Substitutions in a minibinder against ribosomal protein uL13

The starting design is a 69-residue minibinder that lays two helices across its target, the archaeal large ribosomal subunit protein uL13.

Starting design: MTLKQKILQKMKERVEDMISDLNELMIEVEDMHAEGLGDMYTLQRIMASIDDAITDLKDVITGLEEEMQ

Target: MAVIDATDAPIGRLATRVAKRLLAGEEIHIVNAEKAIINGNKEEIRERYLKKRRIGGTKRKGPYFPRLPHMILKRTIRGMLPYQQPKGRKAYKRLRVYIGVPEELHDKEIERLQFKKSANYITLKELSEYLGVKW

Co-folded model of the target and the binder:
């Protein structure tokens, strides 16, 4: 079992590394998902994710896209797995993602992967606020 | 389409409806969390459990599709 701190981690880069470890059989817990980031132009990112929320809303079976940080990050990692296959779904079930640090993980050794942080970025908390979540 | 295939197709459609219902429930839990109602840790566990259930139901669909072949 590994515990990874997502603070300042670009979600795409983090997701690639986590997906490889999940496919190798590792159980992974990611904490502080609200502090993960998306590098790039804030306005473009906000609009892109807002569009994901609006597509397909004509039926009960329309697409669901999460607005809470831990689920956004979990969904990003899912996109790096072969989720349409049983092995990808098995890997996905080895993943847990959290806002903050749950009490049962406070005494665990926490990994922090190093990534470059661009000058322009948005946190998942900020994105979540734009999508309508009250913090 | 054979009788077997028609039965399996109806089962698959039932499971797809269950997934749709779970996604609606996920939205309700998400909204409760976003409004600060309830214990944040408990609501996150509920969301994780719903996501696991959806993932397992997709395994059921895979099995039904394999049996249709």
């Amino acid at each position: 079992m590994a515990v990874i701190d997502a603070t300042d981690a670009p979600i795409g880069r983090l997701a690639t590394r986590v997906a490889k470890r999940l496919l190798a059989g590792e159980e992974i817990h990611i904490v502080n998902a609200e502090k993960a980031i998306i590098n790039g132009n804030k306005e473009e990112i906000r609009e892109r994710y807002l569009k994901k929320r609006r597509i397909g809303g004509t039926k009960r079976k329309g697409p669901y896209f999460p607005r809470l940080p831990h689920m956004i990050l979990k969904r990003t990692i899912r996109g790096m797995l072969p989720y349409q296959q049983p092995k990808g779904r098995k890997a996905y079930k080895r993943l847990r993602v959290y806002i903050g640090v749950p009490e049962e993980l406070h005494d665990k050794e926490i990994e922090r992967l190093q990534f470059k942080k661009s000058a322009n970025y948005i946190t998942l908390k900020e994105l979540s606020e734009y999508l309508g979540v009250k913090w | 389409m054979t009788l077997k295939q028609k039965i399996l197709q109806k089962m698959k459609e039932r499971v797809e409806d269950m997934i749709s219902d779970l996604n609606e429930l996920m939205i309700e839990v998400e909204d409760m969390h976003a409004e600060g109602l309830g214990d944040m840790y408990t609501l996150q566990r509920i969301m994780a459990s719903i996501d696991d259930a959806i993932t397992d139901l997709k395994d059921v669909i895979t099995g039904l599709e394999e049996e249709m072949q």

The binder's first helix follows a target loop containing Tyr64, Arg67 and Leu68. Its second crosses the target's Ile99 and Met71 and offers aspartates to Lys74, Arg89, Lys93 and Arg96. All structures here are modeled, so every effect on binding is computed rather than measured.

1. What does D31N, which removes a charge from the first helix, do? Prediction: affinity rises, and this variant becomes the baseline. The salt bridge to the target's Arg67 becomes a hydrogen bond, and the binder's Ala34 gains a backbone hydrogen bond with target Lys134. A neutral amide apparently suffices here, perhaps because the binder's Glu30 already pairs with Arg67.

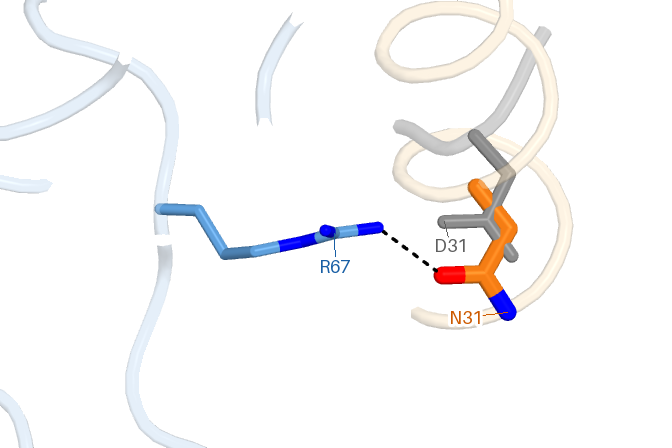
D31N beside Arg67, with the old side chain gray, the new one orange and the target residue blue. Each close-up shows one of several predicted models, with close polar atoms joined by dashes; some don't hold up in repeat predictions, and the text doesn't count them.

2. How does D59A fare in the second helix? Prediction: affinity falls sharply, and the baseline stands. Alanine still touches the target's Arg89 but cannot form aspartate's salt bridge. That loss is the likely cause, although distant contacts also shift, including those of the binder's Ala34.

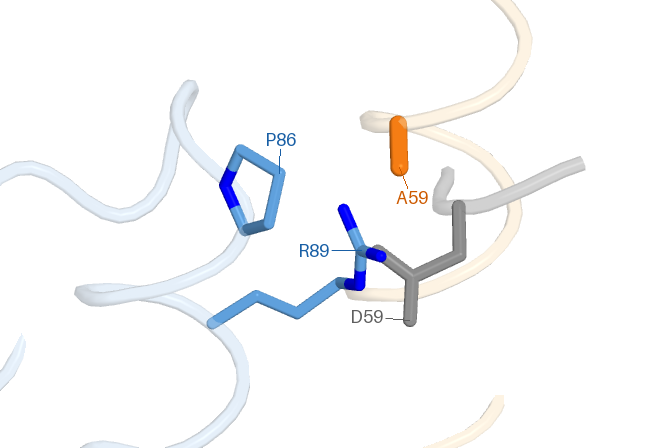
D59A with target Pro86 and Arg89.

3. What if E30D shortens an acid in the first helix? Prediction: affinity falls, so Glu30 stays. Aspartate keeps the salt bridges to target Arg53 and Arg67, but loses hydrogen bonds to Tyr64 and the Arg67 backbone, along with packing against Tyr64, Pro66 and Leu68. Reach seems to matter as well as charge.

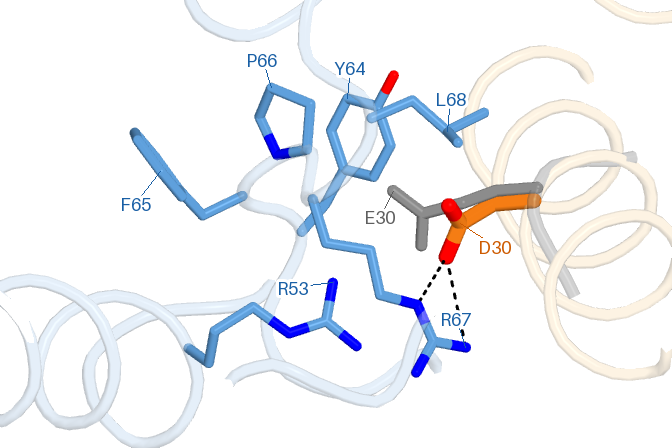
E30D with target Arg53 and the loop from Tyr64 to Leu68.

4. What follows from D51P, T55F and D56S together? Prediction: affinity falls steeply, and none is kept. In the baseline, these second-helix positions form salt bridges with target Lys74 and Lys93 and hydrogen bonds with Tyr83 and Tyr92. The variant cannot be placed reliably, so its contacts are unknown. Proline may disrupt the helix, but no single substitution can be blamed.

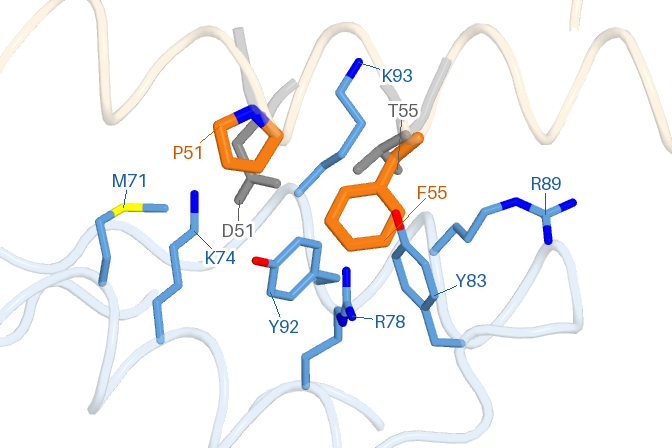
D51P and T55F, overlaid on the baseline pose, near target Lys74, Tyr83 and Tyr92.

5. Does I27E, an acid in place of a hydrophobic side chain, make a difference? Prediction: affinity holds about level, and the baseline is unchanged. Isoleucine rests against the target's Tyr64, whereas glutamate only grazes Tyr64 and Arg53. The binder's Glu30 gains a hydrogen bond to the backbone of target Leu68, which may compensate.

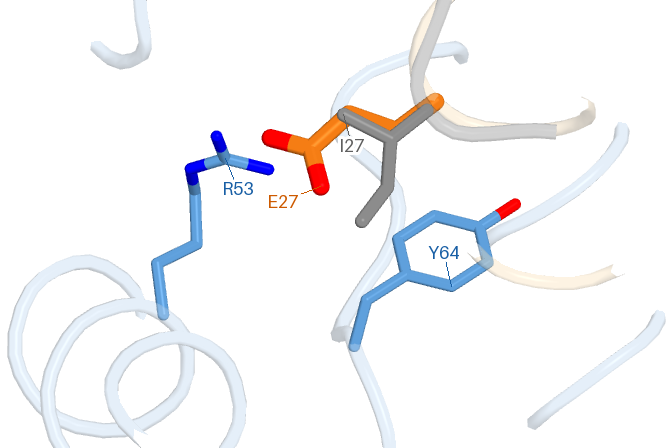
I27E with target Arg53 and Tyr64.

6. How does the second helix respond to Q44I, D51Q and K58D? Prediction: a large fall in affinity leaves the baseline in place. No trustworthy bound arrangement emerges. The original residues hydrogen-bond to the target's Ile99 backbone, pair with Lys74, and lie against Tyr83 and Arg89, respectively. Variant 4 also replaces the binder's Asp51, suggesting its importance without isolating it.

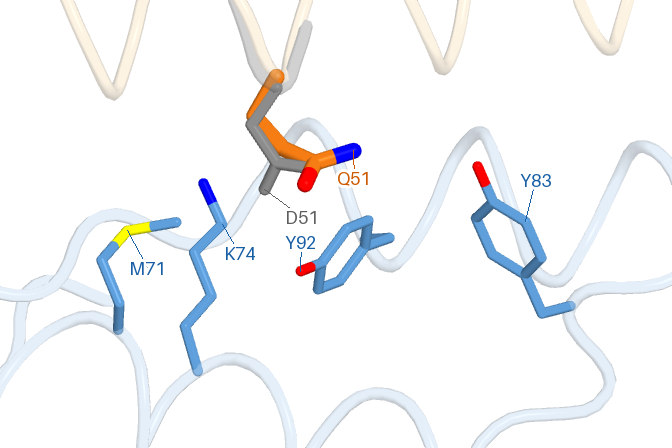
D51Q with target Met71, Lys74, Tyr83 and Tyr92.

7. What about S20N, M26Q and E35R in the first helix? Prediction: affinity falls, and the set is dropped. Gln26 preserves contact with the target's Tyr64, but Asn20 loses a hydrogen bond to the target's Arg60 backbone, and Arg35 gives up the salt bridge to target Lys134. Either loss could contribute.

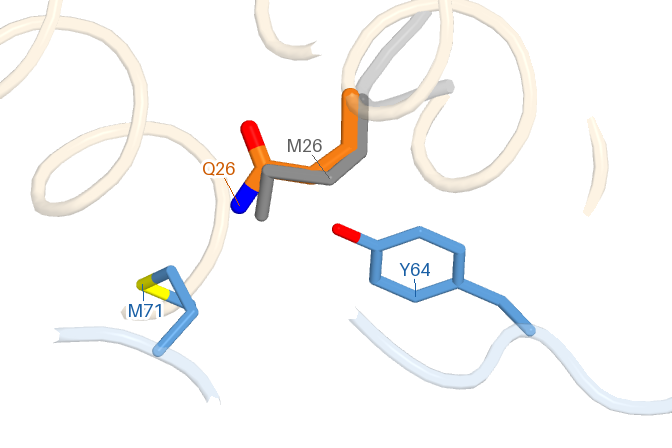
M26Q with target Tyr64 and Met71.

8. What happens when Y41F removes a hydroxyl from the second helix? Prediction: affinity is essentially unchanged, so the baseline keeps tyrosine. That residue only brushes the target's Ile99, while phenylalanine settles against Val101 and Pro102. The binder's Glu30 meanwhile loses contact with target Pro66, possibly offsetting the new packing.

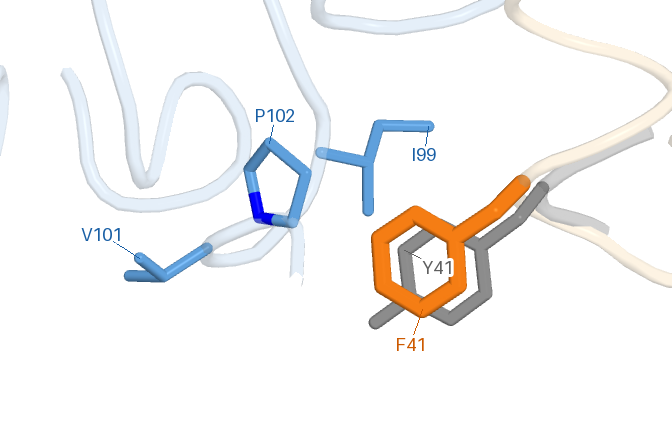
Y41F with target Ile99, Val101 and Pro102.

9. And if I27E and Y41F come together with K58Y? Prediction: affinity rises, and all three enter the baseline. Glu27 lies against target Tyr64 and Phe41 against target Pro102, while the binder's Glu30 again bonds to the target's Leu68 backbone. Tyr58 meets target Tyr83 and Arg89, as lysine does, but its ring may offer them a broader surface. Since the other substitutions are neutral separately, the gain could come from K58Y or from the combination.

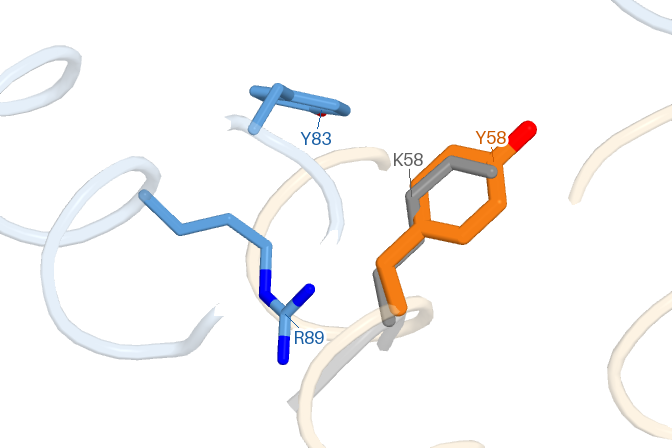
K58Y with target Tyr83 and Arg89.

10. What does G63A do late in the second helix? Prediction: affinity stays about the same, and glycine remains. Alanine generally favors helices, but neither residue makes lasting contact with the target.

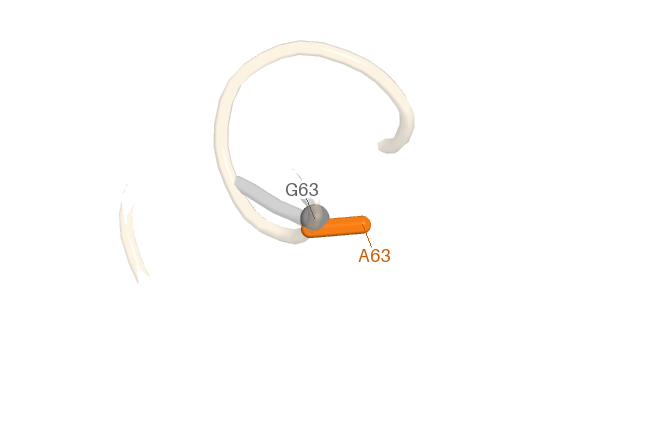
G63A, with no target residue near enough to draw.

11. How do S20A, F41M and T55I fare together? Prediction: affinity falls, so the baseline holds. Ala20 contacts target Arg60, and Met41 still meets target Pro102. Ile55 adds packing with the target's Tyr92 but lacks threonine's hydrogen bond to Tyr83, and the binder's Glu30 loses its salt bridge to target Arg67. These polar losses may outweigh the gains, which include new bonds to Arg60.

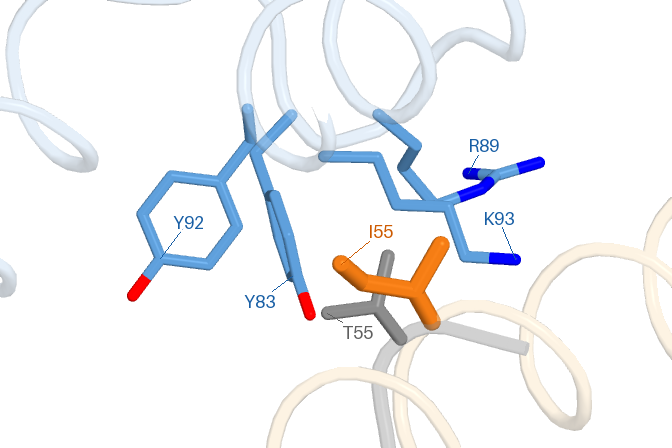
T55I with target Tyr83, Arg89, Tyr92 and Lys93.

12. What is the effect of D56A alone? Prediction: affinity falls, and Asp56 is retained. Its salt bridge to the target's Lys93 disappears, and alanine finds no steady partner. The binder's Asp59 picks up Lys93, apparently without making up the difference, while binder Met26 and Met47 lose contact with target Met71.

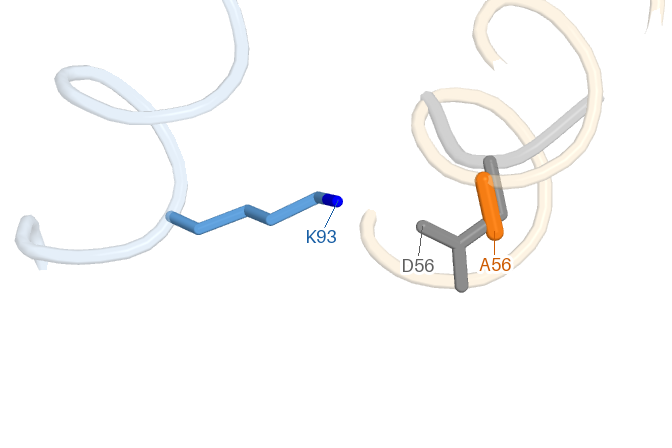
D56A with target Lys93.

13. What if E30Y sets an aromatic ring against the target loop? Prediction: affinity falls, leaving glutamate in place. Tyrosine hydrogen-bonds to the target's Arg67 and Gly132 backbone and reaches Val133, but forfeits the salt bridges to Arg53 and Arg67 and the bonds to the Arg67 and Leu68 backbone. As with E30D, a poorer fit to the loop is a plausible explanation.

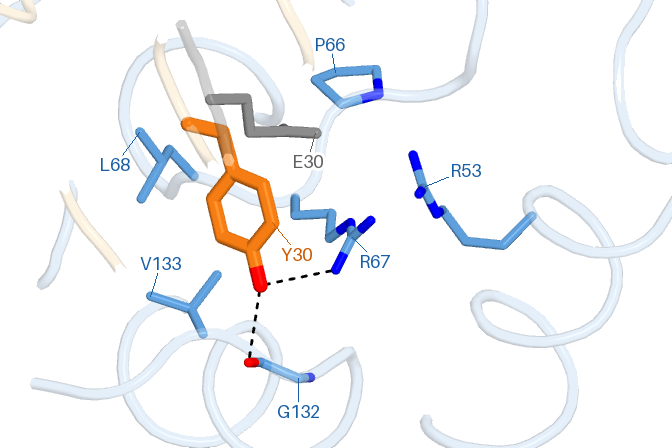
E30Y with target Arg53, Arg67, Leu68, Gly132 and Val133.

14. How does a bulky ring fare in the second helix, as D59W? Prediction: the fall in affinity is large, and Asp59 stays. Tryptophan spreads over the target's Gln84, Gln85, Pro86 and Arg89, but the Arg89 salt bridge is gone, as is the one between binder Glu30 and target Arg53. Added surface seems unable to replace the charge pair.

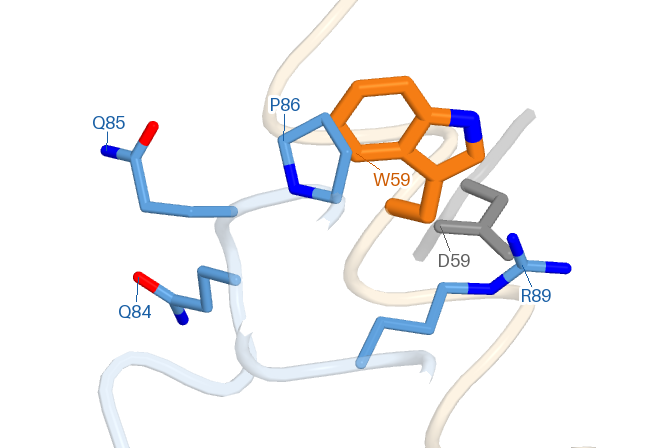
D59W with target Gln84, Gln85, Pro86 and Arg89.

15. What comes of combining S20Q, T55M and D59Y? Prediction: affinity falls far below the baseline, and nothing carries forward. Position 20 only skims the target before and after. Met55 touches target Arg78, Tyr83 and Tyr92 without the Tyr83 hydrogen bond, and Tyr59 touches target Pro86 and Arg89 without the salt bridge. This fits the other replacements of Asp59, though the effects cannot be separated.

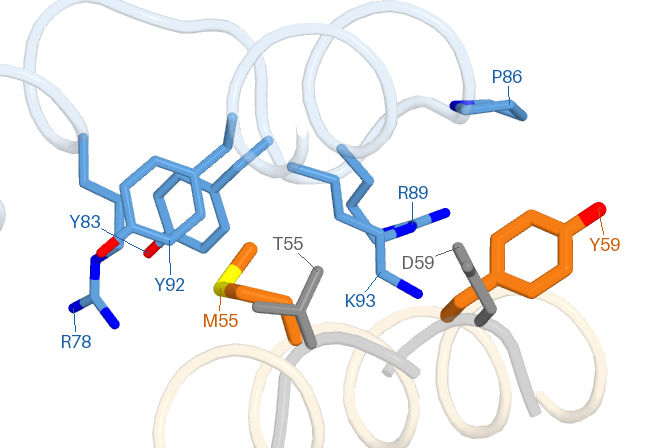
T55M and D59Y with target Arg78, Tyr83, Pro86, Arg89 and Tyr92.

16. What does M40S, a smaller and more polar side chain early in the second helix, do? Prediction: affinity rises, and serine joins the baseline. Methionine leans on the target's Ile99, whereas serine makes no persistent target contact. The contacts do not explain this gain.

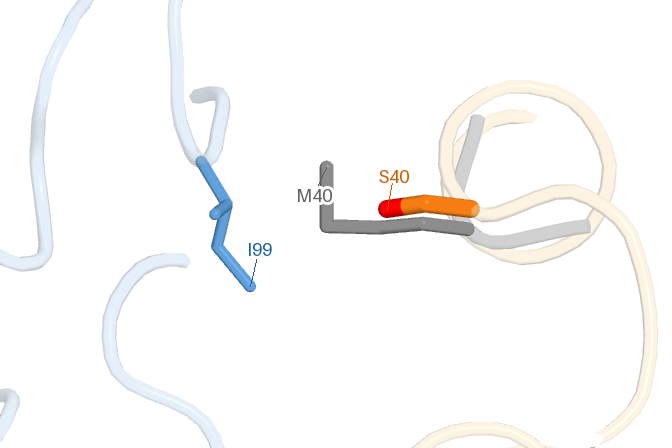
M40S with target Ile99.

The best design is variant 16, which carries I27E, D31N, M40S, Y41F and K58Y. Its predicted affinity is far above the starting design's, and its interface is modeled with confidence.

Final design: MTLKQKILQKMKERVEDMISDLNELMEEVENMHAEGLGDSFTLQRIMASIDDAITDLYDVITGLEEEMQ

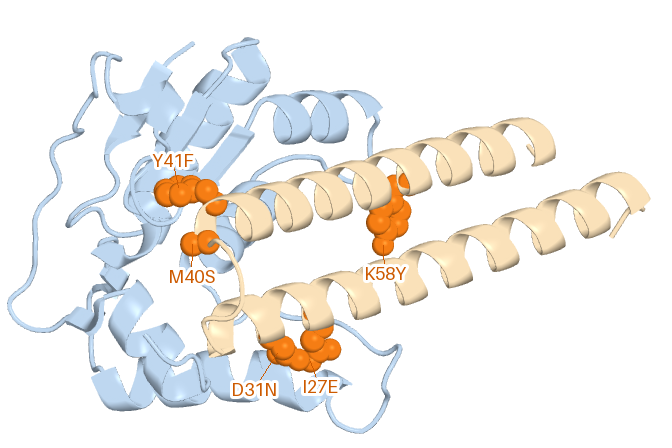
The final complex, with the target pale blue, the binder pale orange and the substituted side chains as orange spheres.

The predictions favor a binder whose acids meet this target's basic side chains. Single substitutions support Asp59 opposite target Arg89 most strongly, followed by Asp56 opposite target Lys93 and by Glu30, which is long enough to reach the target's loop backbone. The binder's Asp51 and Thr55 also appear worth preserving for their polar bonds, though that evidence comes only from combined substitutions.

Around this core, the models prefer neutral Asn31 and small Ser40, with Tyr58 favored in the company of Glu27 and Phe41. They argue against shortening Glu30, stripping the acid from binder positions 56 or 59, or trading well-placed salt bridges and hydrogen bonds for bulk.